# Mutating a minibinder against carp transthyretin

The target is transthyretin from the carp *Cyprinus carpio*, modelled with this sequence: ACKRLQGRIVDSVFALRSSPITTHVLNTGDGVPAARMALSLHRLDPRMAIWNLITIGKTDEDGRCPGLITSDAFTPGLYKVRFETGQYWESLGQSSFYPYVEVCRN

The starting design is a 65-residue minibinder: GPSVVLKDKDGKPVVSDSAQKKVEEAIKKAEKGEPPMIIEDGDFVMANASQNKDKKLSFLLIALN

The site centres on the target strand from Thr22 to Asn27, which pairs with the binder's C-terminal strand through backbone hydrogen bonds. Binder Leu60, Ile62 and Leu64 rest on a largely hydrophobic surface that includes target Val25, Phe83, Trp89 and Val103. The binder's N-terminal loop lies against the target loop from Thr28 to Asp30, while binder residues 48 to 51 follow another target loop, from Gln94 to Tyr98.

All structures and effects described here are computed predictions, and binding has not been measured. Each mutant is built from and compared with the reference, the best design so far.

## 1. Ala47 to Ile, Ser50 to Leu, Ile62 to Leu

This mutant is predicted to bind more weakly than the starting design, which remains the reference. There, binder Ala47 and Ile62 both touch target Val101, and binder Ser50 hydrogen-bonds to target Gln94. The mutant cannot be placed reliably, so crowding and the missing hydroxyl are only possible explanations.

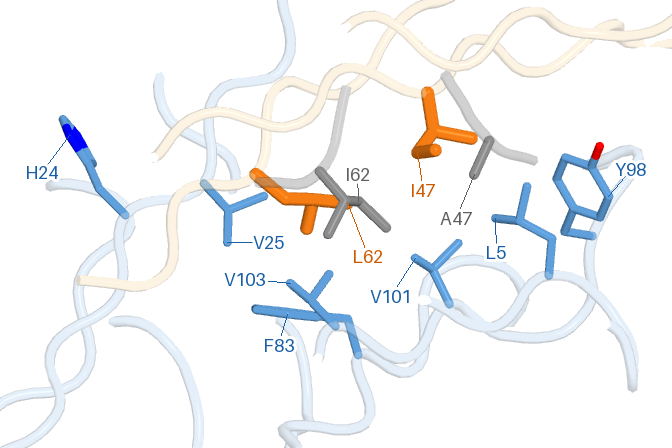
Ile62 to Leu and Ala47 to Ile, with old side chains gray, new ones orange, and target residues including Val25, Phe83 and Val101 blue. Only one of the repeated predictions is pictured each time, with dashes for its possible hydrogen bonds; the discussion ignores those that don't recur across predictions.

## 2. Val4 to Pro, Asn52 to Asp

The pair is predicted to strengthen binding greatly and is carried forward. Binder Val4 lies against target Thr28, whereas proline meets target Gly29 and Asp30. Binder Asp52 only grazes target Gln94. Proline restricts the backbone and may hold the loop in a suitable shape, although this mutant does not separate the two mutations.

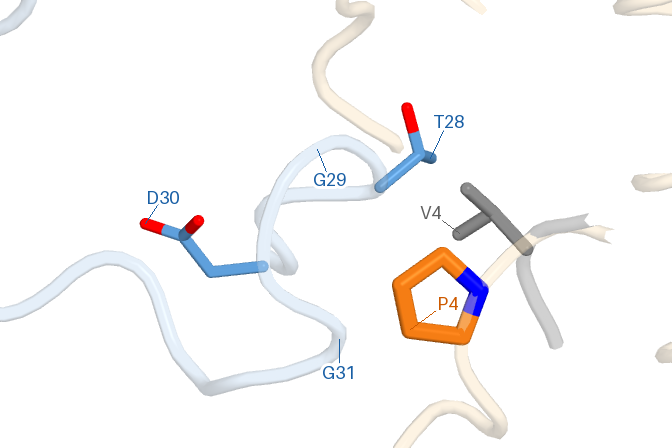
Val4 to Pro beside target Thr28, Gly29, Asp30 and Gly31.

## 3. Phe44 to Trp

The mutant outperforms in silico and becomes the reference. Both rings contact target His24 and Leu26, but the larger indole probably covers them more fully. Nearby, binder Asp43 gains a salt bridge to target Arg17, while the binder's C-terminal strand gives up some packing.

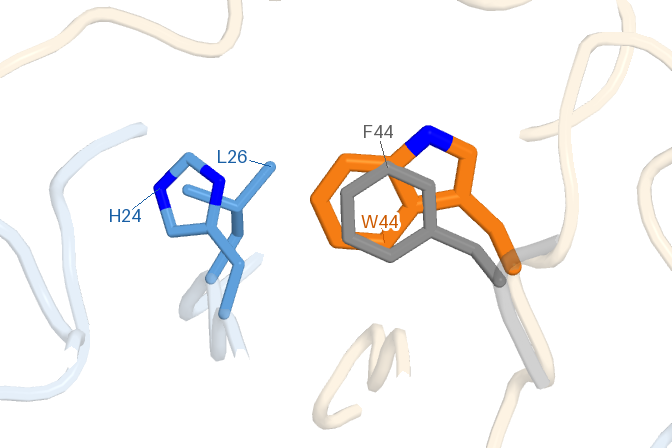
Phe44 to Trp with target His24 and Leu26.

## 4. Pro4 to Val, Leu6 to Ile

The predicted effect is strongly negative, and neither mutation is kept. Binder Ile6 retains leucine's partners, target Leu26, Thr28 and Gly31. Binder Val4, however, only skims the loop where proline rests on target Asp30. This points to the loss of proline, though branching near the backbone at position 6 may also contribute.

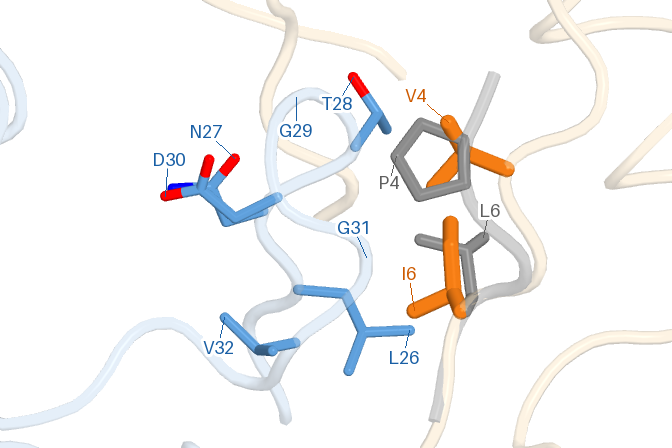
Leu6 to Ile and Pro4 to Val along target Leu26 to Val32.

## 5. Leu6 to Ala, Trp44 to Ile, Ala63 to Ser

This combination is predicted to bind much more weakly, so the reference stands. Binder Ala6 makes no lasting contact, and Ile44 meets target Val103 instead of His24 and Leu26. Binder Ser63 preserves the backbone hydrogen bonds, but the binder as a whole shifts. Uncovering target Leu26 is a plausible cause.

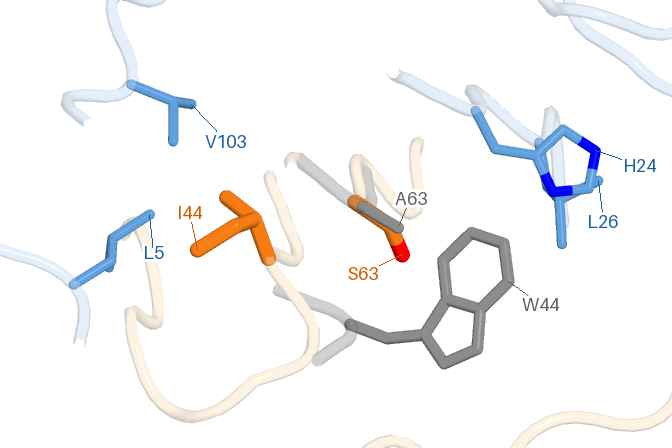
Ala63 to Ser and Trp44 to Ile near target His24, Leu26 and Val103.

## 6. Pro4 to Asn, Asp52 to Glu, Leu64 to Glu

These mutations are predicted to be very damaging and are discarded. The model finds no dependable bound arrangement. In the reference, binder Leu64 sits among target Ile21, Val81 and Val103, where a carboxylate would probably be costly to bury, even with target Arg105 nearby. Losing Pro4 may add to the penalty.

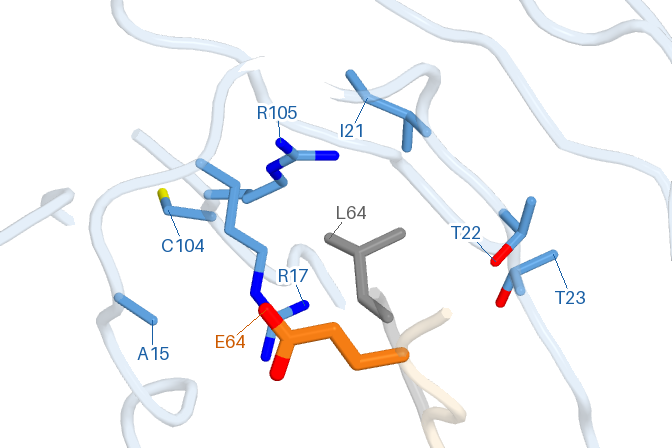
Leu64 to Glu, overlaid on the reference pose, near target Ile21, Cys104 and Arg105.

## 7. Asp43 to Met, Leu57 to Trp, Leu61 to Asn

The mutant underperforms by a wide margin in silico and is dropped. Binder Met43 cannot form the salt bridge to target Arg17, and Trp57 loses leucine's contact with target Phe97. Binder Asn61 keeps its backbone bond to target Leu26 but packs against target Thr28 instead. The binder also shifts, and no single mutation can be blamed.

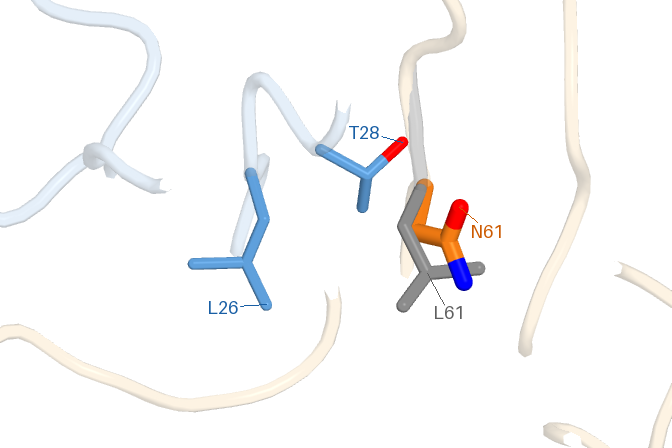
Leu61 to Asn with target Leu26 and Thr28.

## 8. Pro4 to Thr

This single mutation is predicted to weaken binding greatly, so proline stays. Threonine still reaches target Asp30 and adds Gly31, while binder Leu6 loses its own contact with that glycine. Touching the target loop is evidently not enough, which suggests that proline's value lies in shaping the backbone.

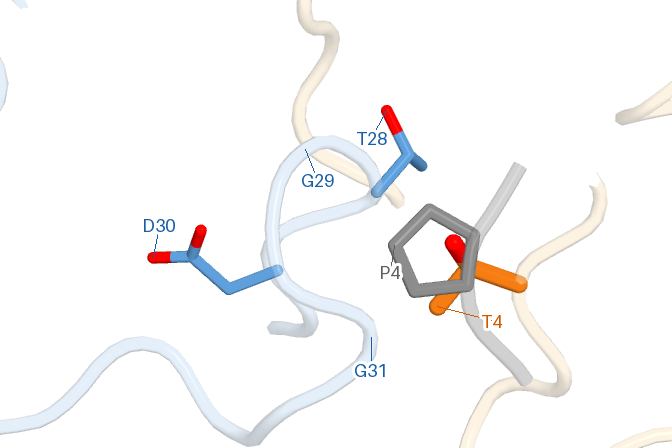
Pro4 to Thr beside target Thr28 to Gly31.

## 9. Ser3 to Pro, Ile38 to Glu, Ser50 to Ala, Lys55 to Gly

Together these are predicted to be advantageous, and all enter the reference. Binder Ala50 stays against target Trp89 but gives up serine's hydrogen bonds to target Gln94 and Ser95, which therefore seem dispensable. The other new residues make little or no contact. Binder Pro4 gains target Gly31, perhaps because Pro3 stiffens the loop, but the credit cannot be assigned.

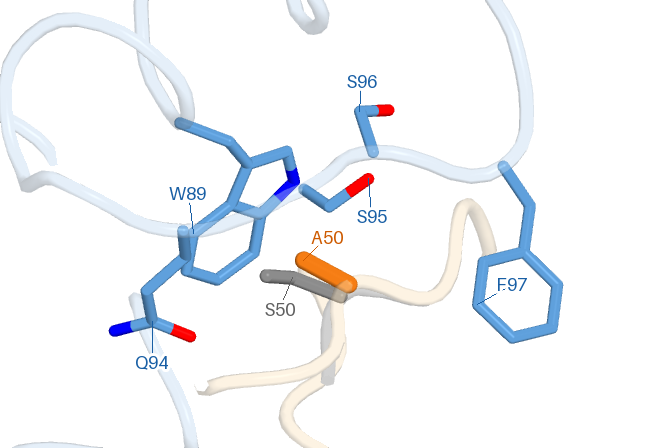
Ser50 to Ala with target Trp89 and Gln94 to Phe97.

## 10. Ala50 to Met, Ser58 to Asp, Leu60 to Gln, Leu64 to Phe

Much weaker binding is predicted, and the reference is unchanged. Binder Ala50, Ser58 and Leu60 all touch target Trp89, so the mutations bring bulk, charge and polarity around one aromatic ring. Phenylalanine may also fit poorly in the space of binder Leu64. These are inferences, as the mutant's placement is uncertain.

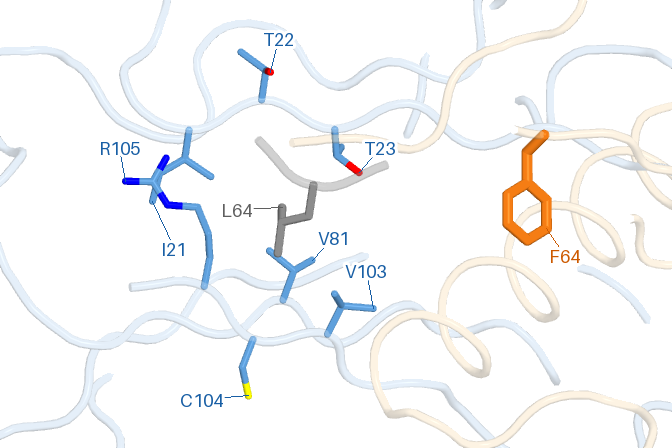
Leu64 to Phe, overlaid on the reference pose, near target Ile21, Val81, Val103 and Arg105.

## 11. Val5 to Pro, Met46 to Leu, Leu57 to Val

The predicted effect is negative, and the mutant is set aside. Binder Val57 no longer reaches target Phe97, and Leu46 just brushes target Thr28. Binder Pro5, like valine, hardly meets target Gly31. These small contact changes do not identify a cause.

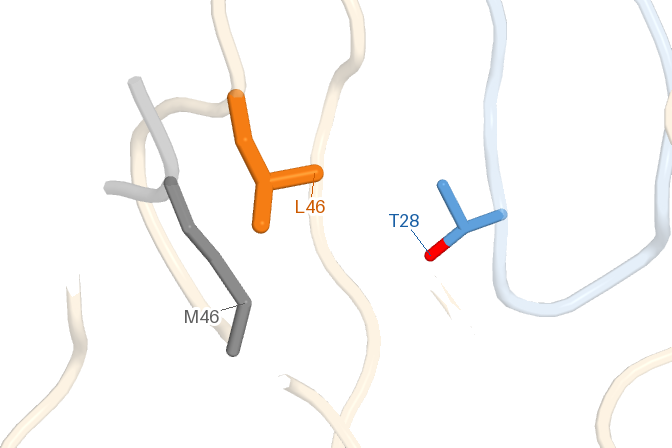
Met46 to Leu beside target Thr28.

## 12. Ala49 to Gly, Phe59 to Met, Leu60 to Lys

In silico, this mutant severely underperforms the reference, which is retained. No convincing complex emerges. Binder Leu60 normally nestles among target Val25, Met37, Thr85, Tyr88 and Trp89, a pocket likely to disfavor a charged lysine. Glycine at binder position 49 also removes the methyl group that meets target Phe97.

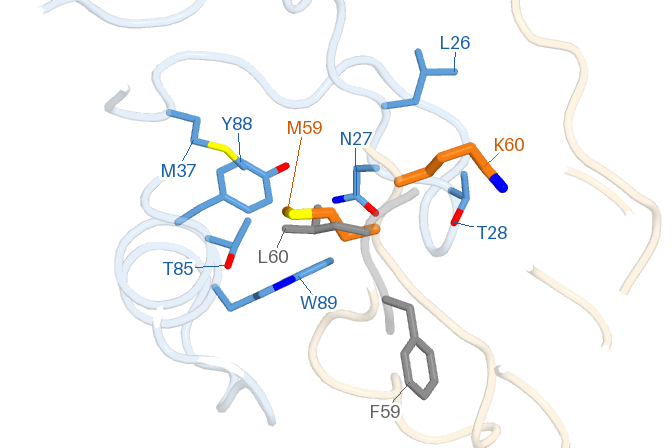
Leu60 to Lys and Phe59 to Met near target Thr28, Met37, Tyr88 and Trp89.

## 13. Ala19 to Leu, Met46 to Leu, Leu57 to Val

This mutant is predicted to bind more tightly and becomes the reference. Its contacts change much as in mutant 11, and binder Leu19, in the helix, has no steady target partner. The two mutants differ only at positions 5 and 19, so Pro5 is harmful, Leu19 is helpful, or both. Leucine might stabilize the binder's fold, but the contacts do not explain the gain.

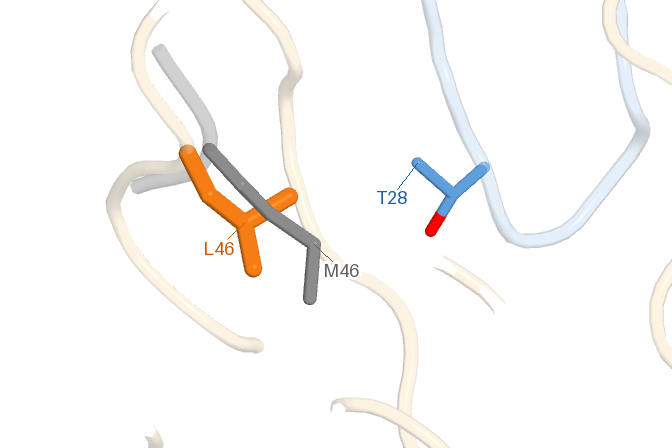
Met46 to Leu with target Thr28.

## 14. Val5 to Tyr, Ala50 to Tyr, Leu64 to Asn

The set is predicted to weaken binding sharply and is not kept. Both tyrosines add contacts, yet backbone hydrogen bonds are lost between binder Lys7 and target Gly31, and between binder Gln51 and target Ser95. The large rings may push these backbones apart. Binder Asn64 also loses leucine's packing against target Val81 and Cys104.

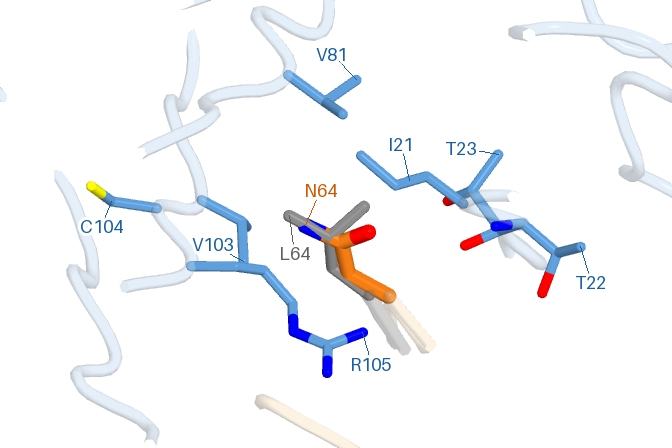
Leu64 to Asn near target Val81, Val103, Cys104 and Arg105.

## 15. Leu60 to Val

The mutation is predicted to be tolerated, with essentially no change, and the reference keeps leucine. Valine holds on to target Met37, Thr85 and Trp89 but falls short of Val25 and Tyr88. The pocket apparently accepts a smaller hydrophobic side chain.

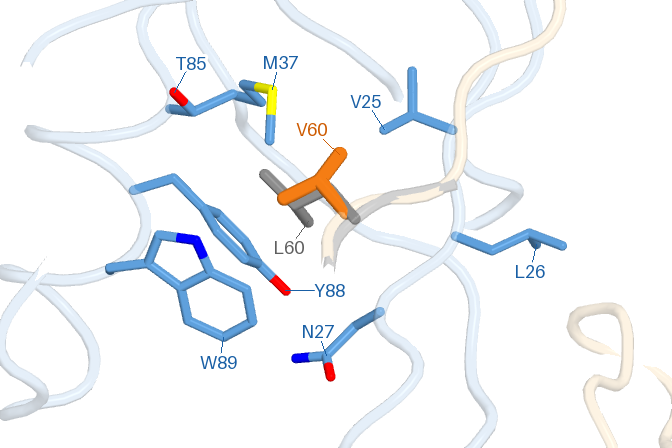
Leu60 to Val among target Val25, Met37, Thr85, Tyr88 and Trp89.

## 16. Ala49 to Pro, Ala50 to Ser, Ala63 to Ser

The predicted effect is about neutral, so the reference stands. Binder Pro49 retains the contacts with target Phe97, and Ser63 those with target Thr23 and His24. Binder Ser50 restores hydrogen bonds to target Gln94 and Ser95 without a net benefit, perhaps because they merely replace bonds to water.

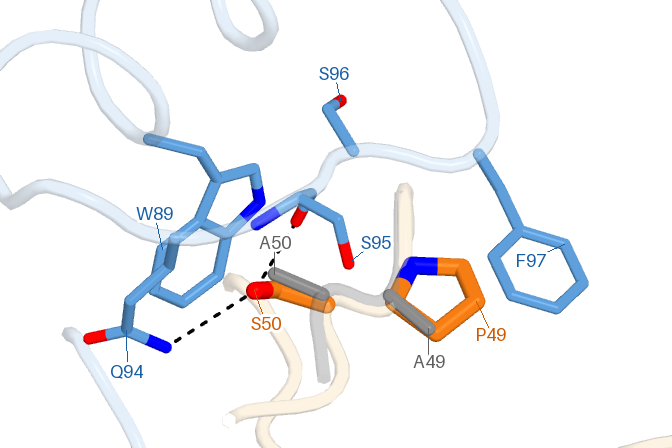
Ala49 to Pro and Ala50 to Ser with target Trp89 and Gln94 to Phe97.

## 17. Leu6 to Phe, Ala63 to His

This pair is predicted to be highly damaging and is discarded. Binder Phe6 adds contacts with target Asn27 and Val32, and His63 leans on target His24. However, binder Pro4 leaves target Gly29 and Asp30, and binder Lys7 loses its backbone bond to target Gly31. The added bulk seems to dislodge the N-terminal loop.

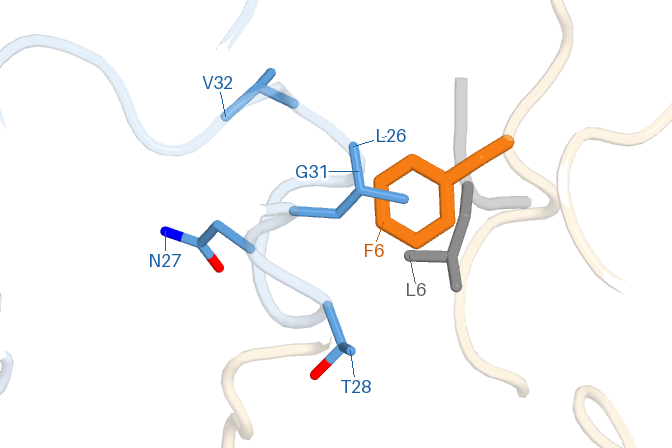
Leu6 to Phe with target Leu26, Asn27, Thr28, Gly31 and Val32.

## 18. Ala50 to Leu, Leu61 to Arg, Asn65 to Gln

The mutant is predicted to bind far more weakly and is not carried forward. Its position on the target is unresolved. Binder Leu50 may crowd target Trp89, and Arg61 would put a charge beside target Leu26. Binder Asn65 bonds to target Thr22 and Arg105 through its backbone, making that mutation a less obvious cause.

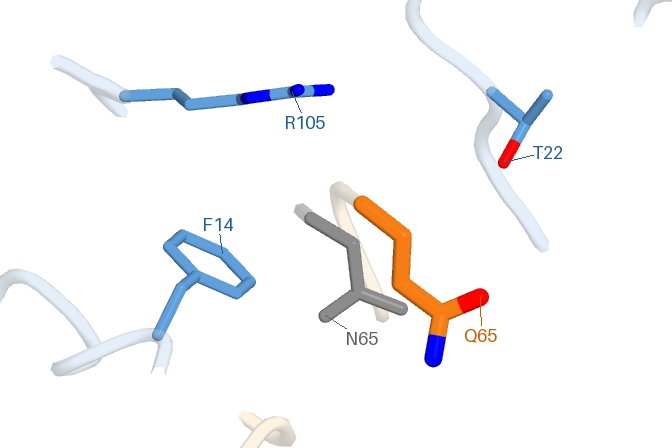
Asn65 to Gln near target Phe14, Thr22 and Arg105.

## The final design

The best design overall is mutant 13, which combines the mutations of mutants 2, 3, 9 and 13 and is predicted to bind far more tightly than the start. Its interface is modelled with confidence and includes a salt bridge from binder Glu38 to target Lys3, not evident when that mutation first appears.

Final sequence: GPPPVLKDKDGKPVVSDSLQKKVEEAIKKAEKGEPPMEIEDGDWVLANAAQDKDGKVSFLLIALN

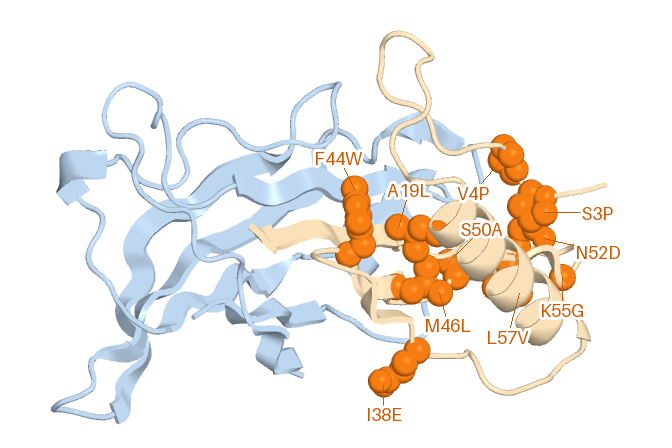
The final complex, with the target pale blue, the binder pale orange, and side chains that differ from the start as orange spheres.

## What this target wants from a binder

The predictions favor a binder strand that pairs with target Thr22 to Leu26 and carries hydrophobic side chains at positions 60, 61, 62 and 64. Either leucine or valine serves at 60. Every mutant with a polar or charged residue at 60, 61 or 64 fares much worse in silico, although each carries other mutations too.

Single mutations give the clearest preferences: proline over threonine at binder position 4, beside target Asp30, and tryptophan over phenylalanine at 44, against target His24 and Leu26. Leucine appears the safest choice at binder position 6, where it accompanies the backbone bond from Lys7 to target Gly31.

Along target Gln94 to Tyr98, the favored designs keep the hydrogen bonds of binder Asn48 and the backbone bonds of residues 49 and 51, with a small alanine or serine at 50 against target Trp89. Mutants that include extra bulk at binder position 6 or 50 are predicted to bind more weakly, so side-chain contacts gained at the expense of backbone pairing are best avoided.